# Substitutions in a minibinder against an arsenical resistance operon repressor

The starting design is an 83-residue helical minibinder that rests its first and fourth helices against the arsenical resistance operon repressor from Pseudomonadota. All structures and changes in binding described here are computed predictions, and none has been measured in an experiment.

Target sequence: MITPVELMSALADATRLAALRMVWDGQEHCVCELMKALGATQSRMSRHMAVLKVAGLVVDRRDAQWVRYRRNPRLDSRVVAVIEAVLALPANQRRDAA

Starting design: SKEQLQEMKDYMVDFLEDVVGKALGEGAVKEMRAKHGKDLEEETDPKKQAEKIVAVAREYAGLTDSKQVKAYVKFAEAMLGLA

The predicted pose of the binder on its target:
Amino acid sequence: MITPVELMSALADATRLAALRMVWDGQEHCVCELMKALGATQSRMSRHMAVLKVAGLVVDRRDAQWVRYRRNPRLDSRVVAVIEAVLALPANQRRDAA
Amino acid sequence: SKEQLQEMKDYMVDFLEDVVGKALGEGAVKEMRAKHGKDLEEETDPKKQAEKIVAVAREYAGLTDSKQVKAYVKFAEAMLGLA
């Protein structure tokens, strides 16, 4: 089970929250699609998705030379509740207040 | 780590202030800081601090129908339950 600190660390980034919003429909999304939608380089997007994957929030599947991501379908219901509560907050949360 | 835990707490308080400010105005945020800020800052036990954050969030949720404040309360409660 992910700890509260680990979960919050994974969620404390505007790009990672936006990526989670995209994958929260339960569908697979290519890393290229995430890059285009979020304006991130491949290396930055891959690092963000690795953080989400290590935290157990997304799963990946290798499709030839591409990586596809979707929400982890086996998430604990309390973790899902936290994520959905965070995603319901305004998208423009202040990062510089920390 | 202790540093990451402190950053998490600071983000939770910042999120609380943001949703309260949008729902109830900056005056409510200033009152919240005046009433609760020292108590939250001085608490060093992570679970007790999470409990205090939940209590403050519930107080302000009682003053508004804001969906974001309600979502924050559920977020804070779920975080406490994982602690």

The site is largely nonpolar and draws on helices near both ends of the target sequence. On binder helix 1, Q4 and L5 lie against target V5, M8 against target P4, V5 and M8, Y11 against target M8 and A12, and F15 against target Q93. On binder helix 4, Q68 meets target P90, F75 meets target M8 and V86, A78 meets target V82, M79 meets target P4, M8 and V82, and L82 meets target M1 and P4. Throughout, residues belong to the binder unless marked as the target's.

Variant 1. F15→A/A50→I/Q68→D/M79→I alters three residues that touch the target, at its Q93 (F15), P90 (Q68) and P4, M8 and V82 (M79), along with A50 on helix 3, which has no stable contact. Predicted affinity increases greatly over the start, and this variant becomes the running best. The binder shifts: I50 reaches target P4, D68 stays on target P90, I79 keeps target M8 and V82, and A15 leaves the interface. Q4 now meets target S9, while E7 and Y11 form hydrogen bonds to target S9 and N92, respectively. The added nonpolar contact and the new seating may both help, but no single substitution can be credited.

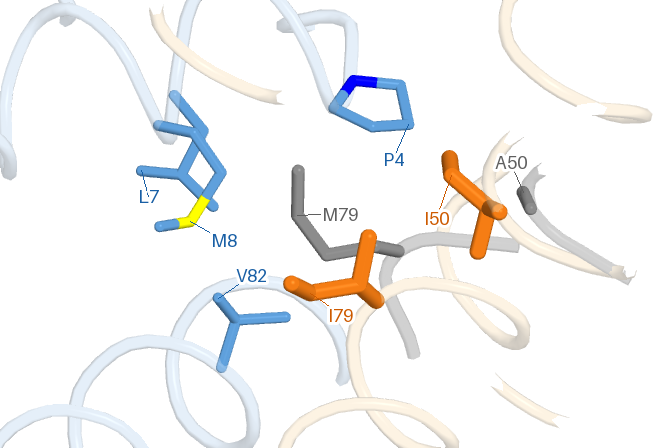
M79→I and A50→I near target P4, L7, M8 and V82, with old side chains in gray, new ones in orange and target residues in blue. These views use one predicted model apiece and draw its polar contacts as dashes; some don't hold up in repeat predictions, and the text doesn't count them.

Variant 2. In V19→I/F75→V/A78→I, the outgoing V19 touches target P90, F75 spans target M8, A85, V86 and L89, and A78 faces target A81 and V82. Predicted affinity decreases sharply, and no reliable bound arrangement emerges. Valine probably cannot cover the patch under the phenyl ring, and isoleucine may crowd position 78, although these effects are not separated.

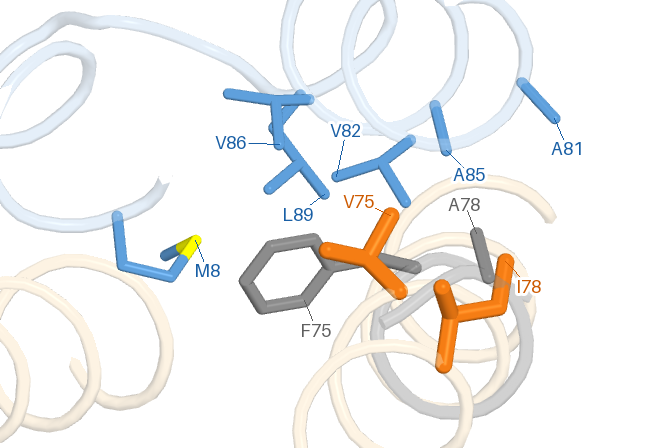
F75→V and A78→I with target M8, A81, V82, A85, V86 and L89.

Variant 3. Q6→K/M8→F/D68→Q/G81→L replaces M8, which lies on target P4, V5 and M8, and D68, which lies on target P90. G81 only grazes target R78, and Q6 has no lasting contact. The result is a large decrease in predicted affinity. F8 keeps target V5 and M8 but loses target P4, while the other three positions keep their roles. Y11 loses its hydrogen bond to target N92, and L82 its contact with target L7. A rigid ring in place of flexible methionine may disturb the surrounding fit.

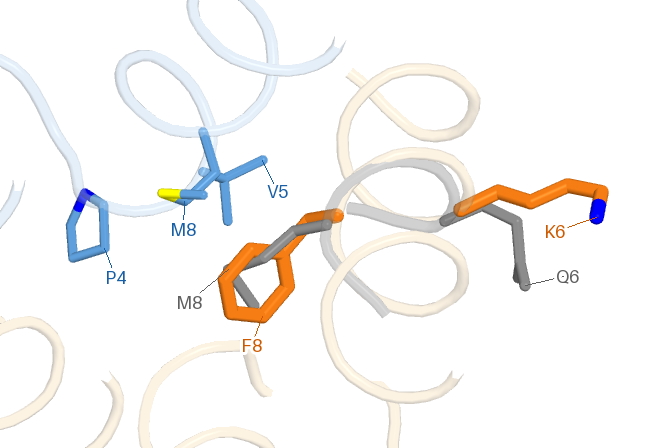
M8→F and Q6→K, shown with target P4, V5 and M8.

Variant 4. I50→L exchanges the isoleucine resting on target P4 for its isomer. Predicted affinity decreases. L50 only brushes that proline, and the contacts of Y11 with target N92 and L82 with target L7 disappear. D18 gains a contact with target N92 and K22 a hydrogen bond to the backbone of target A91, but R33 comes near the similarly charged target R94. Because side-chain size is unchanged, shape is the likely cause: branching close to the backbone seems to suit the proline better.

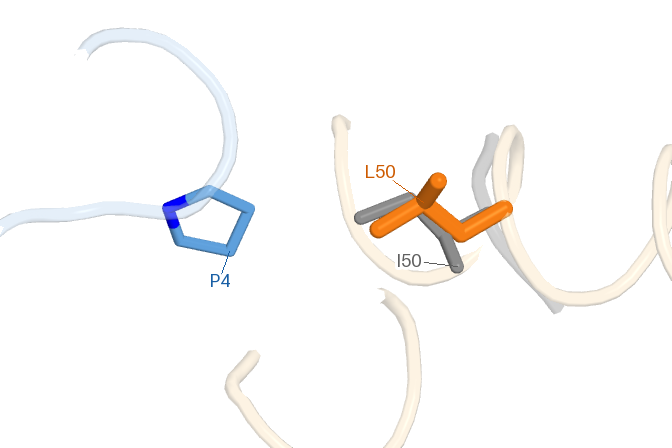
I50→L beside target P4.

Variant 5. F75→R acts on the ring that covers target M8, A85, V86 and L89. Predicted affinity decreases steeply, and the binder can no longer be placed with confidence. These four nonpolar target side chains offer no partner for a positive charge, so burying arginine among them is probably costly.

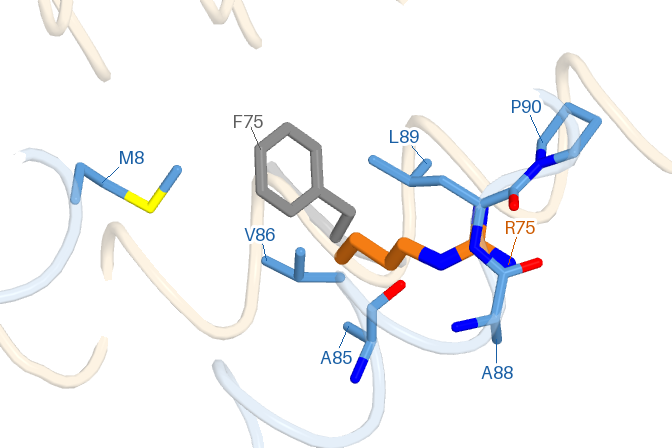
F75→R overlaid on the earlier pose, with target M8, A85, V86, A88, L89 and P90.

Variant 6. E7→N/Y11→R/F75→V/A83→M changes E7, hydrogen-bonded to target S9, and Y11, which lies on target M8 and A12 and bonds to target N92. It also changes F75, on target M8, A85, V86 and L89, and A83, which skims target P4. A large decrease in predicted affinity follows, with no dependable pose. Removing both aromatic rings from around target M8 is a plausible cause.

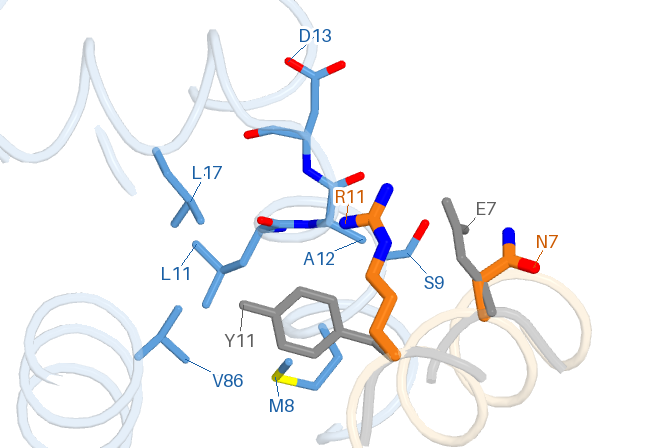
Y11→R and E7→N overlaid on the earlier pose, with target residues including M8, S9, A12 and D13.

Variant 7. A78→L enlarges the side chain facing target A81 and V82. Predicted affinity decreases greatly, leaving the binding mode undefined. Leucine is also nonpolar, so bulk is the likely problem: the two helices appear to approach closely enough here to leave room for little more than a methyl group.

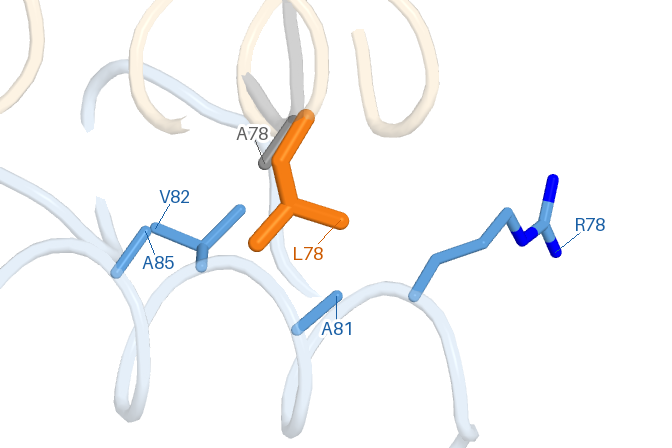
A78→L overlaid on the earlier pose, with target R78, A81, V82 and A85.

Variant 8. Y11→T replaces the tyrosine that covers target M8 and A12 and hydrogen-bonds to target N92. There is a marked decrease in predicted affinity. T11 holds no stable contact, and the binder shifts, separating Q4 and E7 from target S9 and V19 from target P90. Threonine retains a hydroxyl but apparently lacks the reach and surface that help seat helix 1.

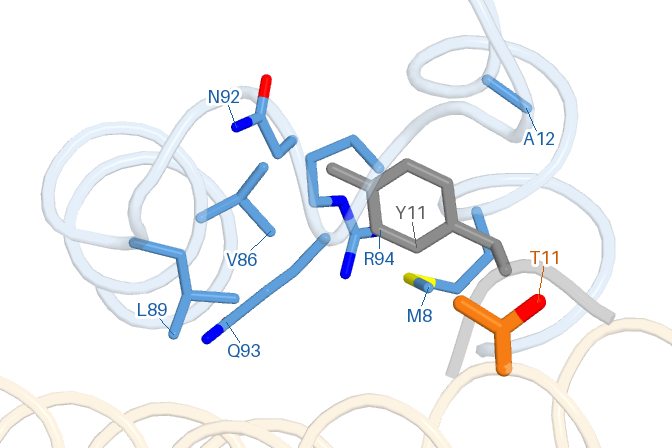
Y11→T with target M8, A12, V86, L89, N92, Q93 and R94.

Variant 9. I50→F puts an aromatic ring where isoleucine meets target P4. Predicted affinity decreases strongly, and no convincing complex is obtained. The ring may be too large for the space beside the proline. Together with the leucine result, this suggests that nonpolar character alone is not enough at position 50.

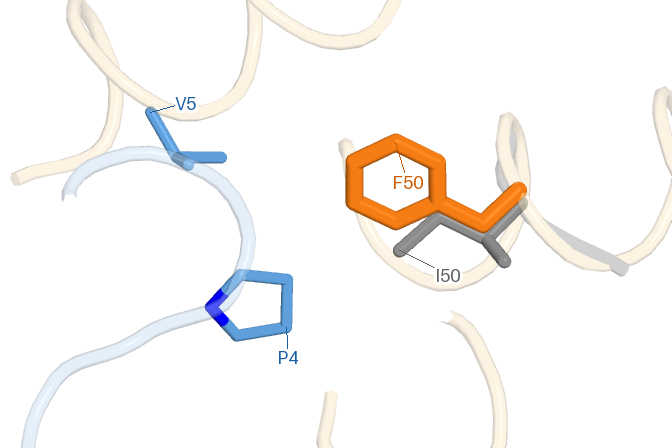
I50→F overlaid on the earlier pose, with target P4 and V5.

Variant 10. Q4→L/M8→V/D18→L/G81→Y involves Q4, on target S9, and M8, on target P4, V5 and M8. D18 and G81 make only glancing contact with target A91 and R78, respectively. The variant shows a large decrease in predicted affinity, and its placement is uncertain. Valine may be too short to stand in for methionine, though any of the other substitutions could contribute.

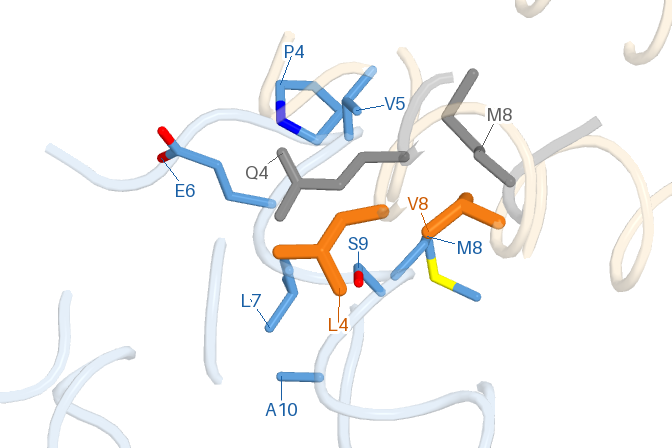
M8→V and Q4→L overlaid on the earlier pose, with target P4 through A10.

Variant 11. Q4→F/L5→W/D68→L changes Q4, against target S9, L5, in faint contact with target V5, and D68, against target P90. Predicted affinity decreases sharply. With no trustworthy pose the cause remains open, but two large rings side by side could keep helix 1 from settling against the target.

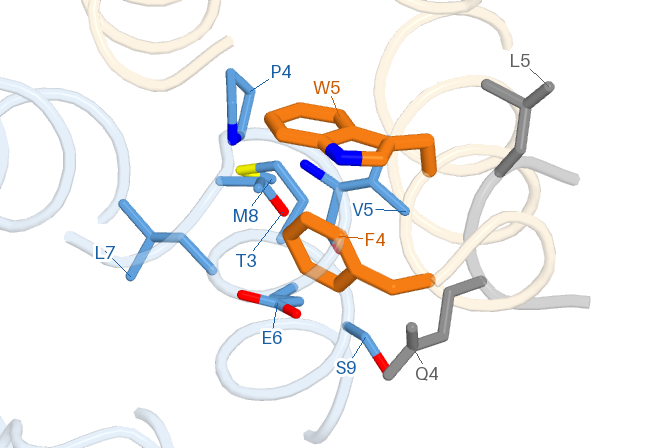
Q4→F and L5→W overlaid on the earlier pose, with target T3 through S9.

Variant 12. Q4→V/E7→I/Q49→F replaces two partners of target S9, the adjoining Q4 and the hydrogen-bonded E7, as well as Q49, which has no persistent contact. Predicted affinity increases, and all three substitutions pass into the running best. V4 touches target V5 and S9, I7 grazes target S9 and A12, and F49 stays off the interface, while L82 loses a contact with target V79. The valine pairing may supply useful nonpolar contact, though it is not tested alone. The E7 hydrogen bond appears dispensable in this setting.

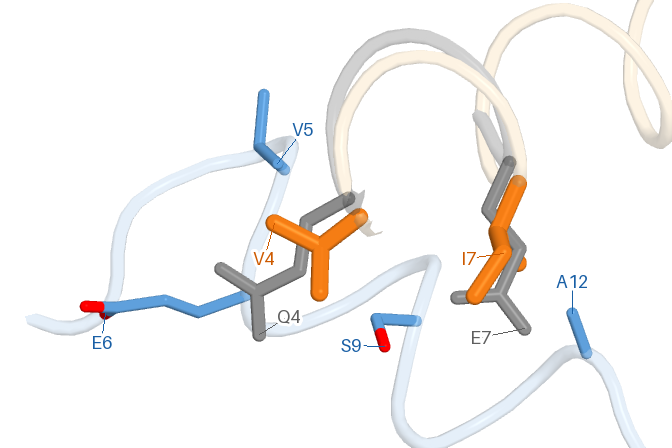
Q4→V and E7→I with target V5, E6, S9 and A12.

Variant 13. I79→M returns the starting residue to a position where isoleucine touches target M8 and V82. An increase in predicted affinity makes this the running best. M79 keeps both contacts and adds target P4, probably because its longer, unbranched chain can extend between the two target helices. This suggests that variant 1 gained in spite of its substitution at position 79.

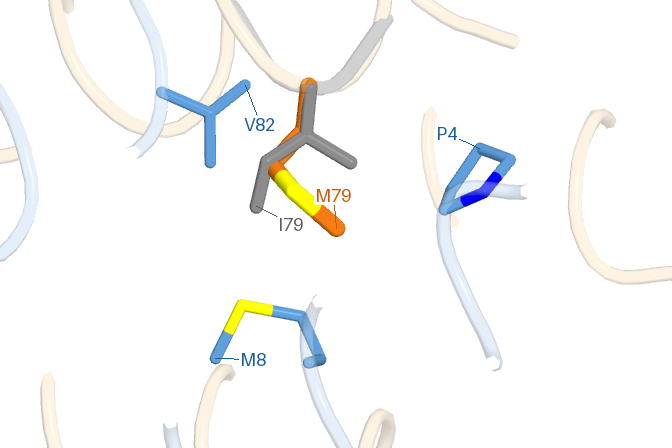
I79→M with target P4, M8 and V82.

Variant 14. A83→G removes the methyl group of the last residue, which lightly touches target P4. Predicted affinity decreases greatly. G83 makes the same marginal contact, so the contacts do not explain the result. Glycine might loosen the end of the chain next to L82.

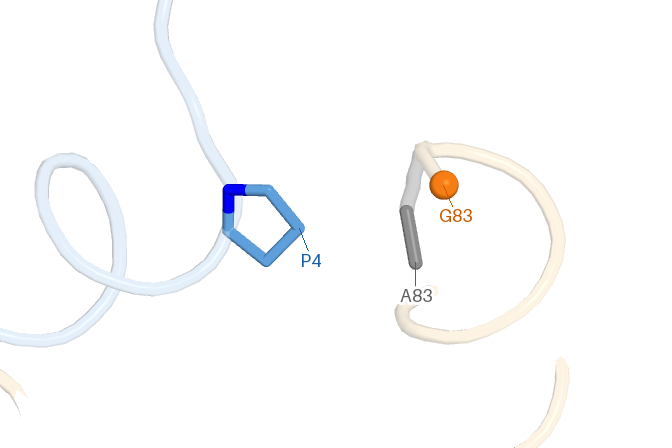
A83→G beside target P4.

Variant 15. Y11→V places a small nonpolar residue where tyrosine meets target M8 and A12 and bonds to target N92. The decrease in predicted affinity is large. V11 retains only target M8. As with threonine, a short branched side chain seems unable to span the surface that tyrosine covers.

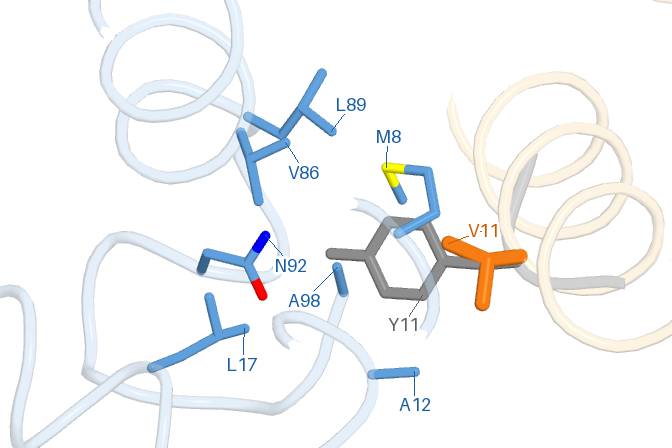
Y11→V with target M8, A12, L17, V86, L89, N92 and A98.

Variant 16. Y11→W/V19→I/F75→V/A78→K alters the residues contacting target M8, A12 and N92 (Y11), target P90 (V19), target M8, A85, V86 and L89 (F75), and target A81 and V82 (A78). Predicted affinity decreases steeply, with no well-defined pose. Losing the ring at 75 and putting a long, charged chain at 78 could each account for this, so tryptophan at 11 cannot be judged separately.

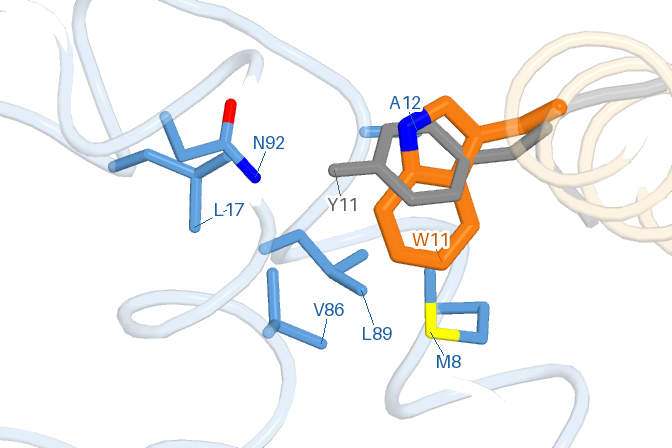
Y11→W overlaid on the earlier pose, with target M8, A12, L17, V86, L89 and N92.

Variant 17. V4→K/D18→E/K70→Q/Y72→F changes V4, which in the running best lies on target V5, and Y72, on target L89. D18 skims target P90 and A91, and K70 has no stable contact. Predicted affinity is essentially unchanged, and the running best is retained. K4 meets target S9 instead, E18 grazes target A91, Q70 stays clear and F72 keeps target L89. These positions seem tolerant of such changes, although opposing effects could cancel.

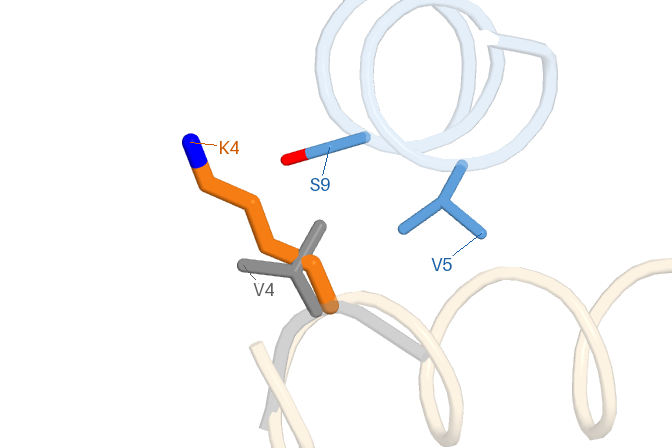
V4→K with target V5 and S9.

Variant 18. M8→F, now on its own, replaces the methionine lying across target P4, V5 and M8. Predicted affinity decreases by a wide margin. F8 contacts target A85, V86 and L89 instead, and L82 loses target L7. The ring apparently fits methionine's place poorly, which agrees with the loss of target P4 in variant 3.

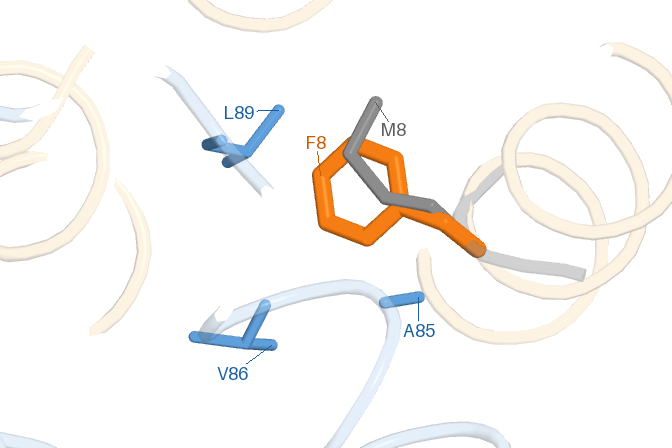
M8→F with target A85, V86 and L89, the earlier binder overlaid on the new pose.

The best design overall is variant 13, which carries Q4→V/E7→I/F15→A/Q49→F/A50→I/Q68→D relative to the start. Its predicted affinity is far higher than that of the starting design, and its interface is modelled with confidence.

Final design: SKEVLQIMKDYMVDALEDVVGKALGEGAVKEMRAKHGKDLEEETDPKKFIEKIVAVAREYAGLTDSKDVKAYVKFAEAMLGLA

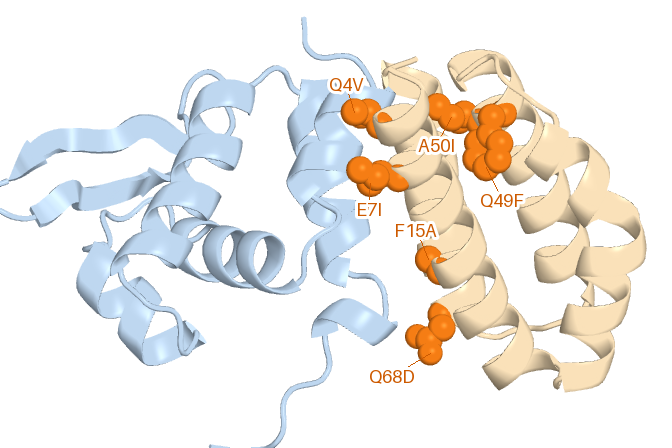
The whole final complex, with the target in pale blue, the binder in pale orange and side chains that differ from the start as orange spheres.

Against this target, the predictions favor a closely fitted nonpolar surface over target P4, V5 and M8 and the face running from target A81 to P90. The best-supported choices are flexible methionines at binder positions 8 and 79, a tyrosine at 11 that covers target M8 and A12 and bonds to target N92, and a phenylalanine at 75 over target M8, A85, V86 and L89. They also favor a small alanine at 78, isoleucine at 50 against target P4, and alanine over glycine at 83. V4 and P46 on target V5, V19 and D68 on target P90, Y72 on target L89, and L82 among target M1, P4, L7, R78 and V82 complete the interface, though none is tested alone.

The predictions disfavor phenylalanine at 8 or 50, leucine at 50, short side chains at 11, positive charge at 75 and extra bulk at 78. Valine at 75 also accompanies large predicted losses, but only in combination with other substitutions. Positions 4, 18, 70 and 72 appear to allow some variation, whereas the center of the interface calls for side chains of the appropriate length and shape as well as nonpolar character.